Mutations in a nanobody designed against a Pseudoteredinibacter TlpA protein

The target was a TlpA disulfide reductase family protein from Pseudoteredinibacter, possibly a single domain of it.

Target sequence: MKTPTFAACVMSILLFSHSLWSSSLDLSHYRGQVVYLDFWASWCVPCKKSFPWMNQIHKKYADKGLNIIAVSVDDSSEAMNSFLDQHPAQFTVIHDQDKTLSSRYPLIGMPTSFLYDTEGKLVGSYPGYNPKTKEKIETQLNTLLIPKPQ

Starting nanobody, numbered sequentially along the chain: QVQLQESGGGLVQAGGSLRLSCAASGRTSNIYSMGWFRQAPGKEREFVATIFWSGGRTYYTDSVKGRFTISRDNAKNTVYLQMNSLKPDDTAVYYCAAEQDIEDDDGGYTSDSYWGQGTQVTVSS

Here is the predicted structure of the unmutated complex.
């Protein structure tokens, strides 16, 4: 189960069913880890390039405390899975088919990503995928995840 | 190259309505979303609303949900922001933004952002 323990506070007030579990990302579940939250879709042309790049940063930083969570906003699981067959993900993928998670984020472009530090504080927001945003993200990840002995 | 022109701003009393328009011109092919941001005096620019071409999906910041509606005229590369039940806290310069897929020299695709000049919305109590 991906959902975190504090969903229990919501559980005590609300009658649960899995169909009523909005896939709200609970950042307290990731305390102590840096979270890279990426919103994407199968119709997103730049996502074909960002996925191999996210695999590379996952490989580089996962053992250093990076957690990549890629959220598909596709209407159908068939469209999402067809994309994943061509562009495999080595990181966590969530299908936000009912849009309950994605509706809480300021998505101006696709992909759009958000970077959270180990305390769950938003430290970066990156609409689109281009060399400029890629450079900003990589610099920030290095700062957050690579120890500096001085 | 994409140019964005906002219109429809002005002075309105609390509880009133305004409709903002943003027209895209220039090399508008491969624009895939347009939206609105706003910046109040002394504050950082904040997201308001977005509409994507694919599926007509819309996204709103929480403070405007139920009051603001973003819509698109597919034939004109124009988006609208219908703002109802306006509050003094909605006072800001409203900026239109667009995202466009751009084929790069390395044979891939990236996206670029474009911004309008802004239109002032003032909501008096």
């Amino acid at each position: 189960m991906k959902t975190p323990t504090f969903a229990a506070c919501v559980m005590s007030i609300l009658l649960f069913s899995h169909s009523l579990w909005s896939s709200s990302l609970d950042l307290s579940h990731y305390r102590g880890q840096v979270v890279y939250l990426d919103f994407w879709a199968s119709w997103c042309v730049p996502c074909k390039k960002s996925f191999p790049w996210m695999n590379q940063i996952h490989k580089k930083y996962a053992d250093k405390g990076l957690n990549i969570i890629a959220v598909s906003v596709d209407d159908s699981s068939e469209a999402m899975n067809s994309f994943l067959d061509q562009h495999p993900a080595q990181f966590t993928v969530i299908h936000d088919q009912d849009k309950t998670l994605s509706s809480r984020y300021p998505l101006i472009g696709m992909p759009t990503s958000f970077l959270y530090d180990t305390e769950g504080k938003l430290v970066g927001s990156y609409p689109g995928y281009n060399p400029k945003t890629k450079e900003k993200i990589e610099t920030q990840l290095n700062t957050l995840l690579i120890p500096k002995p001085q | 190259q994409v140019q964005l022109q906002e219109s429809g701003g002005g002075l309105v009393q609390a509880g009133g309505s305004l409709r903002l328009s943003c027209a895209a011109s220039g090399r508008t092919s491969n624009i895939y979303s347009m939206g609105w941001f706003r910046q109040a005096p002394g504050k950082e620019r904040e997201f308001v609303a977005t509409i994507f071409w694919s599926g007509g999906r819309t996204y709103y910041t929480d403070s405007v949900k139920g009051r603001f509606t973003i819509s698109r005229d597919n034939a004109k590369n124009t988006v609208y922001l219908q703002m109802n039940s306006l509050k003094p806290d909605d006072t800001a310069v409203y900026y239109c933004a667009a995202e466009q897929d751009i084929e790069d020299d390395d044979g891939g695709y990236t996206s670029d952002s474009y911004w309008g000049q802004g239109t002032q919305v003032t909501v008096s109590s």

All structures and effects described here were predicted by computation, and none rests on a binding measurement.

1. The mutation p.Tyr109Leu, in CDR3 of the starting design, was predicted to impair binding. Binder Tyr109 had rested against Val45 in a target helix, whereas the leucine variant could not be placed reliably on the target. Leucine is also hydrophobic, so the ring's reach or flat shape may have mattered. The starting design remained the baseline.

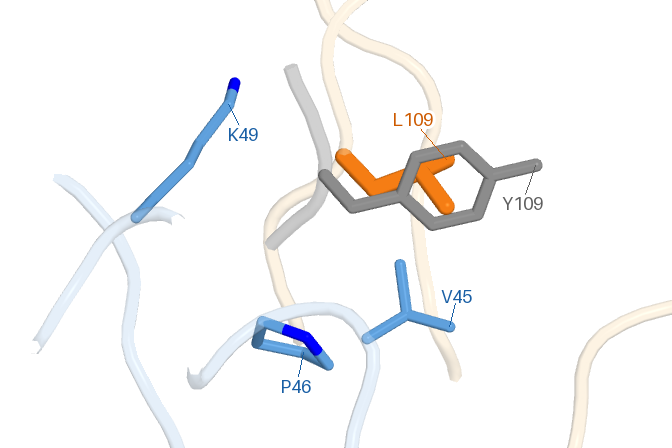
The p.Tyr109Leu site near target Val45, Pro46 and Lys49, with the old side chain in gray, the new one in orange and target residues in blue. Dashes in these pictures mark polar contacts in a single prediction; only those that persist from model to model count as bonds in the text.

2. With p.Tyr59Val in CDR2, predicted affinity was much lower. The tyrosine had packed against target Ser102 and Leu107, and its replacement left the binding orientation uncertain. With the rest of CDR2 as it then stood, the shorter valine perhaps left too little contact on this side of the interface. The baseline was unchanged.

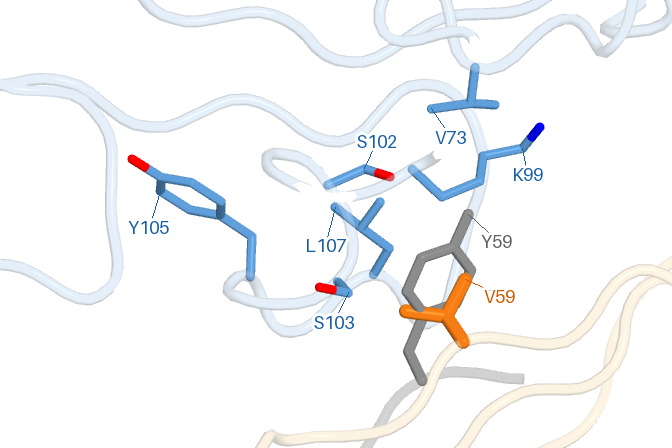
Close-up of p.Tyr59Val with target Ser102, Ser103, Tyr105 and Leu107.

3. The CDR3 combination p.Ala97Ile/p.Thr110Tyr/p.Ser111Asp lowered predicted affinity and was discarded. In the baseline, Ala97 had no persistent target contact, Thr110 lay against target Tyr129 and Asn130, and the backbone of Ser111 hydrogen-bonded to the same residues. No dependable complex emerged for the variant. Added bulk or charge could have disturbed this close backbone pairing, but the individual effects were not separable.

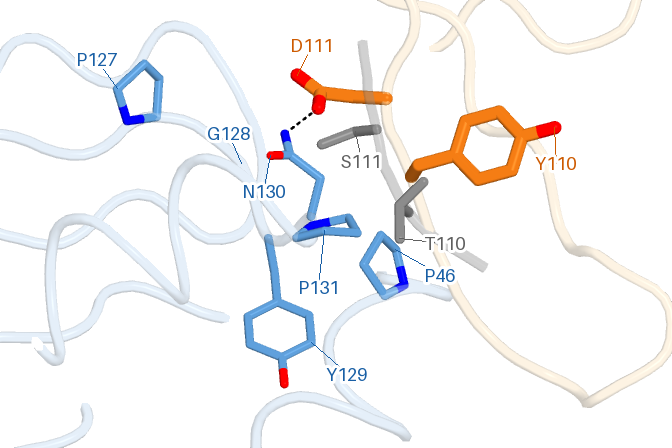
Close-up of p.Thr110Tyr and p.Ser111Asp beside target Gly128, Tyr129, Asn130 and Pro131.

4. Changing CDR1 by p.Ser33Pro/p.Met34Gln/p.Gly35Asp was predicted to impair binding severely, and the baseline was kept. Binder Ser33 had hydrogen-bonded to the backbone of target Ile108, while Met34 and Gly35 made no lasting target contact. The variant's placement was unresolved. Proline cannot donate a hydrogen bond, and polar replacements at the usually buried positions 34 and 35 might have strained the fold; any of these could have contributed.

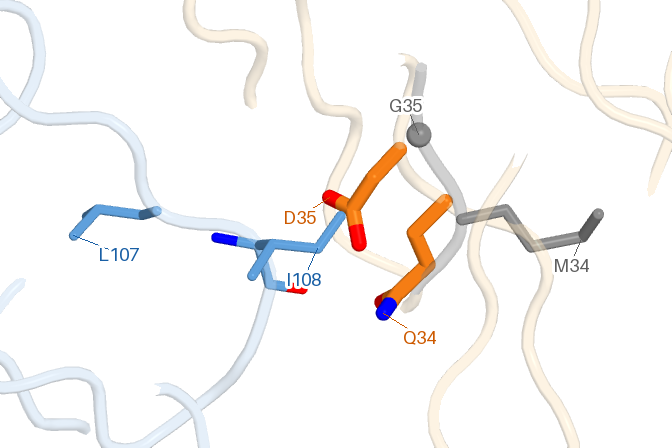
The p.Met34Gln and p.Gly35Asp sites near target Leu107 and Ile108, with the variant overlaid on the baseline's pose.

5. Predicted affinity was much higher with p.Ser54His/p.Arg57Tyr/p.Ile102Val, which became the baseline. In CDR2, His54 packed against target Trp43, as the serine had. Arg57 had touched Trp43, hydrogen-bonded to the Val73 backbone and formed a salt bridge with Asp75, but it also lay near the positive charge of target Lys99. Tyr57 instead packed against Asp75 and Lys99 and hydrogen-bonded to Asp75. Binder position 102, in CDR3, had no stable target contact in either form. Relief of charge repulsion and a broader surface against Trp43 were plausible contributions, although no mutation was tested alone.

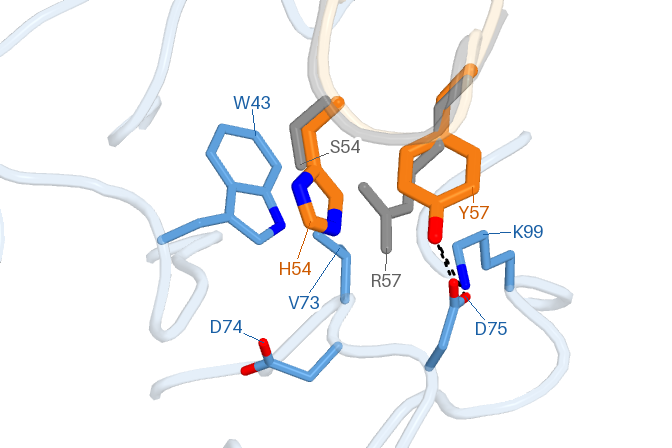
Close-up of p.Ser54His and p.Arg57Tyr with target Trp43, Val73, Asp75 and Lys99.

6. Applied to this new baseline, p.Tyr59Val was predicted to improve binding and was carried forward. Tyr59 had packed against target Ser102, Ser103 and Leu107; valine only grazed these and Tyr105. Neighboring binder Tyr57 gave up its hydrogen bond to Asp75, gained one to Ser102 and packed against Val73. The smaller side chain seemingly made room for Tyr57 to settle differently. That would account for the contrast with design 2, in which position 57 was still arginine.

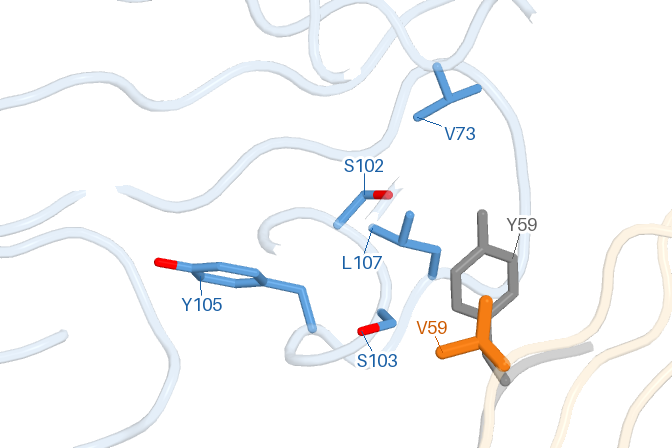
Close-up of p.Tyr59Val with target Val73, Ser102, Ser103 and Leu107.

7. The CDR2 mutation p.Tyr57Asn gave lower predicted affinity and was not retained. Tyrosine had packed against target Val73 and Lys99 while hydrogen-bonding to Ser102, but asparagine kept only a marginal contact with Lys99. Although an amide can form hydrogen bonds, this one was probably too short and too small to replace the ring and its hydroxyl.

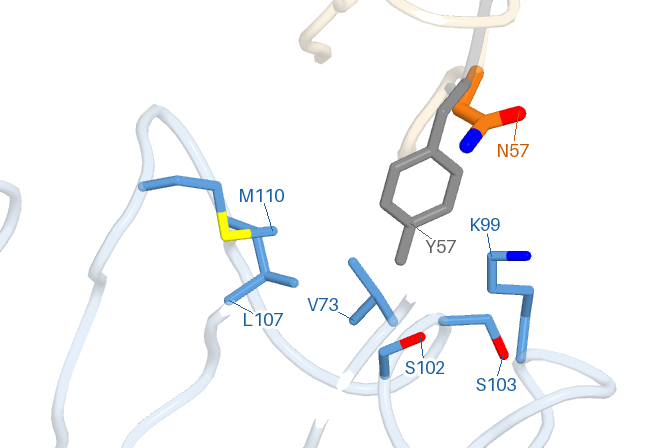
Close-up of p.Tyr57Asn with target Val73, Lys99 and Ser102.

8. Predicted affinity was essentially unchanged by p.Glu99Tyr in CDR3, so the baseline kept its glutamate. Binder Glu99 had packed against target Gly109, and tyrosine extended the contact to Ile108 and Pro127. The site evidently had room for a ring, but the contacts did not explain why the extra packing brought no gain.

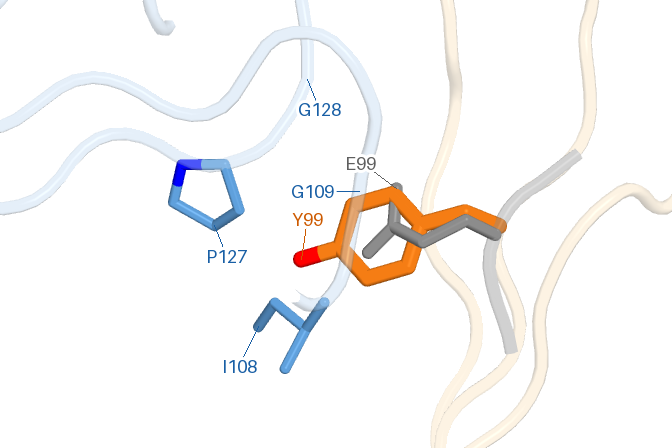
Close-up of p.Glu99Tyr with target Ile108, Gly109 and Pro127.

9. Introducing p.Val59Glu into CDR2 sharply lowered predicted affinity, and valine was retained. It had sat loosely against target Ser102, Ser103, Tyr105 and Leu107, whereas the glutamate variant had no well-defined binding mode. A carboxylate partly shielded from water beside Leu107 would be costly, which suggested that even this lightly engaged position was sensitive to charge.

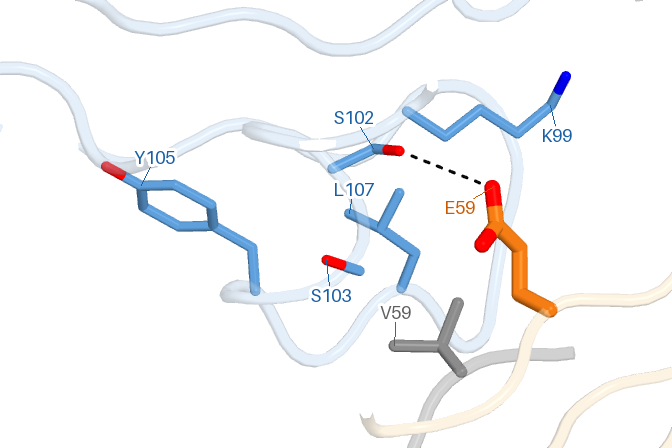
Close-up of p.Val59Glu with target Lys99, Ser102, Ser103, Tyr105 and Leu107.

10. The mutation p.Phe52Leu was predicted to impair binding greatly, leaving the baseline in place. The CDR2 phenylalanine had packed against target Trp43 and the loop from Leu107 to Met110. With leucine, the nanobody's position on the target became uncertain. Hydrophobicity alone appeared insufficient where a broad aromatic ring had spanned these two parts of the target.

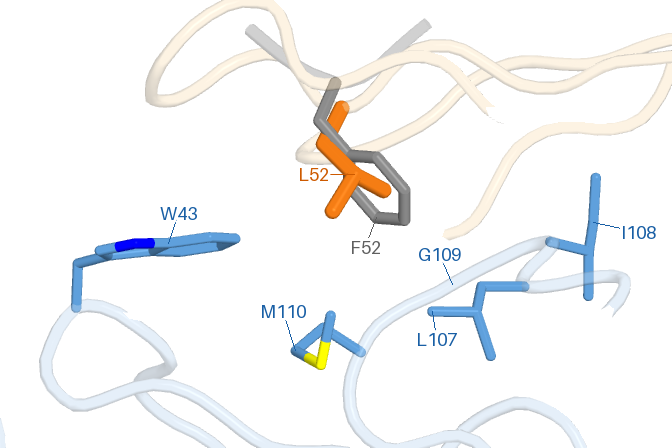
Close-up of p.Phe52Leu with target Trp43 and the Leu107 to Met110 loop.

11. Much lower predicted affinity also followed p.Ser33Arg in CDR1, which was dropped. The serine's hydrogen bond to the backbone of target Ile108 implied a close approach, and no trustworthy arrangement was found with arginine. A long, charged side chain probably could not fit so near the target loop. This agreed with design 4, without establishing the cause there.

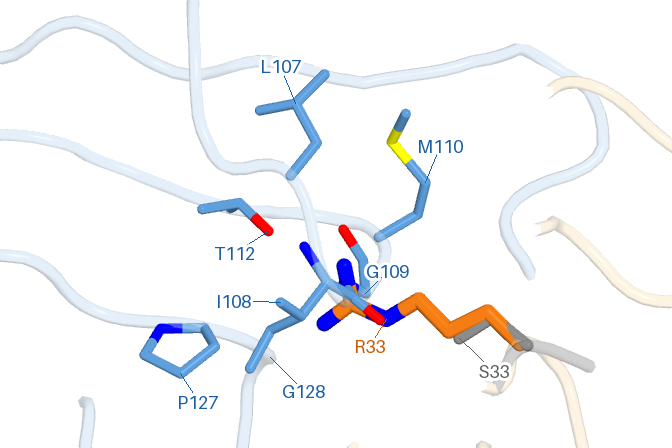
The p.Ser33Arg site near target Leu107 to Met110, with the variant overlaid on the baseline's pose.

12. Tested on the current baseline, p.Tyr109Leu was again predicted to impair binding and was set aside. This time the complex was defined, and binder Leu109 packed against target Val45 just as tyrosine had. The identity of the contact partner therefore did not explain the loss. The ring may have covered Val45 more fully or helped to shape CDR3.

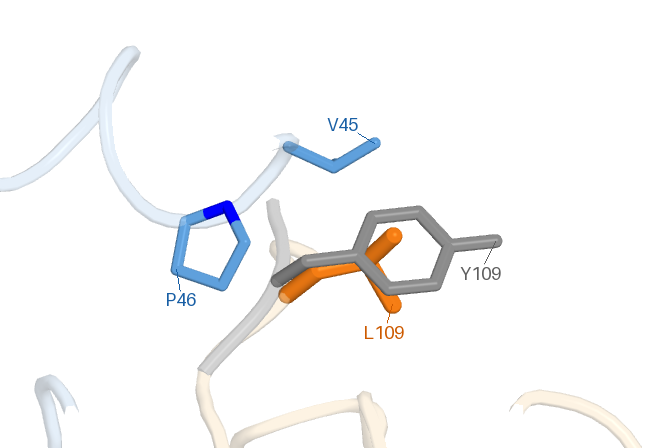
Close-up of p.Tyr109Leu with target Val45 and Pro46.

13. The design carrying p.Ser113Leu in CDR3 had higher predicted affinity and became the baseline. Serine had made no consistent target contact, while leucine reached target Ile108 and Pro127. Binder Ala97 also came to pack against Ile108, and Glu99 gained packing and a hydrogen bond to the backbone at target Met110. In exchange, binder Tyr32 lost its contacts with Gly109 and Met110, and Phe47 lost its contact with Ile108. Covering the nonpolar patch with leucine presumably outweighed these losses.

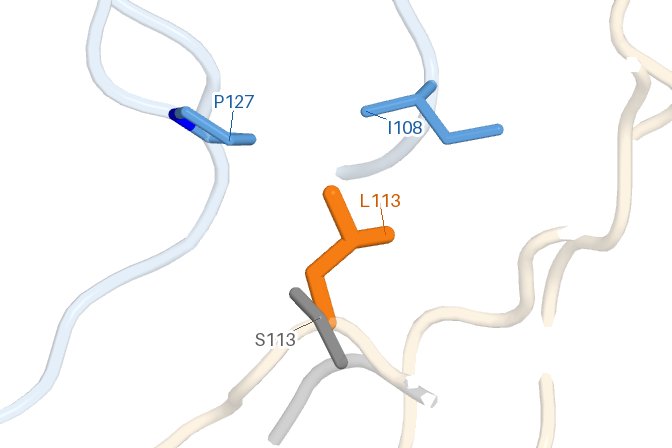
Close-up of p.Ser113Leu with target Ile108 and Pro127.

14. The CDR3 mutation p.Asp106Glu left predicted affinity about the same and was not adopted. Both side chains formed a salt bridge with target Lys49. The flexible lysine could probably accommodate either length of acidic partner.

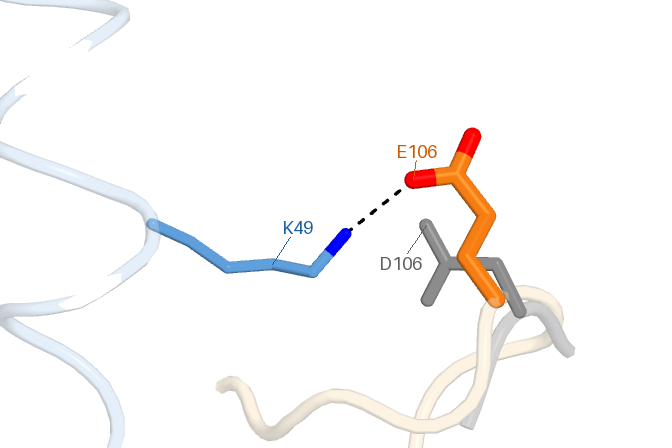
Close-up of p.Asp106Glu with target Lys49.

15. On the baseline containing Leu113, p.Phe52Leu made predicted affinity far lower and was rejected. Leucine only brushed target Trp43, Leu107 and Met110, and no longer met Ile108 or Gly109. Binder Thr50 lost its hydrogen bond to the Leu107 backbone, and Tyr57 and Val59 lost packing against Val73 and Ser103, respectively. New contacts from binder Tyr32 to Pro46, Phe47 to Ile108 and Tyr57 to the Ser103 backbone did not compensate. The ring thus seemed to hold the surrounding CDR2 contacts in position as well as making its own.

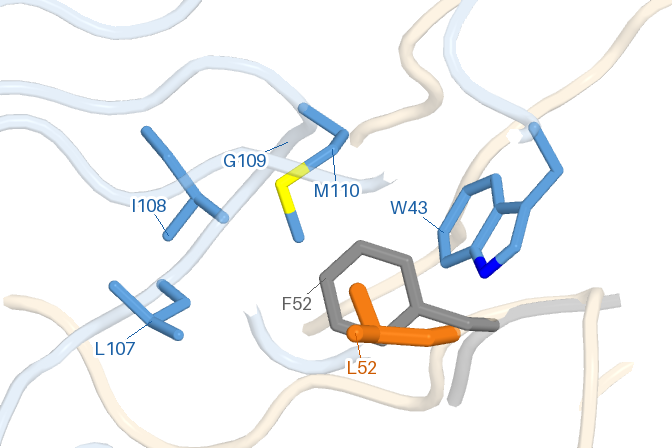
Close-up of p.Phe52Leu with target Trp43, Leu107, Ile108, Gly109 and Met110.

The best design overall was design 13, which differed from the start by p.Ser54His/p.Arg57Tyr/p.Tyr59Val/p.Ile102Val/p.Ser113Leu. Its predicted affinity was much higher than that of the starting nanobody, and its interface was modelled with confidence.

Final sequence: QVQLQESGGGLVQAGGSLRLSCAASGRTSNIYSMGWFRQAPGKEREFVATIFWHGGYTVYTDSVKGRFTISRDNAKNTVYLQMNSLKPDDTAVYYCAAEQDVEDDDGGYTSDLYWGQGTQVTVSS

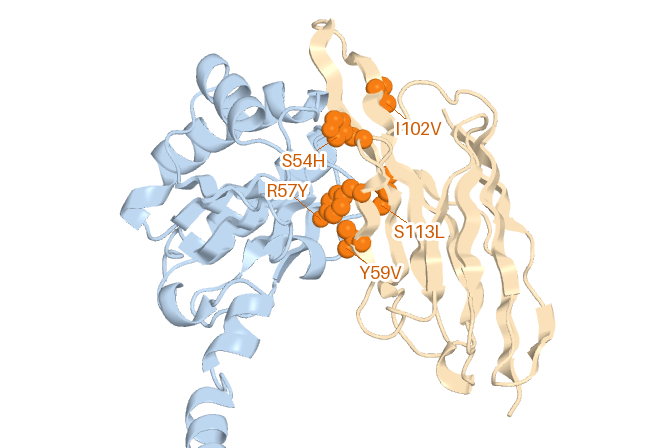
The whole final complex, with the target in pale blue, the binder in pale orange and side chains that differ from the start as orange spheres.

Taken together, the predictions favored a binder that covered target Trp43 and the Leu107 to Met110 loop with nonpolar side chains while hydrogen-bonding to the loop's backbone. Binder position 52 called for an aromatic ring, with the small polar Ser33 and Thr50 supplying hydrogen bonds and Leu113 covering target Ile108 and Pro127. Near target Val73, Lys99 and Ser102, the preferred arrangement was binder Tyr57 beside a small, uncharged Val59, with His54 against Trp43. In CDR3, Tyr109 was favored against target Val45, and Ser111 maintained the backbone pairing with target Tyr129 and Asn130. Binder Asp104 and Asp106 paired with target Lys49, and framework Asp62 with target Arg104. Position 106 tolerated either acid, and position 99 accepted glutamate or tyrosine.

The predictions argued against leucine at binder positions 52 and 109, asparagine at 57, glutamate at 59 and arginine at 33, and against the combined changes tried at 33 to 35 and at 97, 110 and 111. They favored shortening position 59 only in the later background, which included Tyr57, so these neighbors were best chosen together.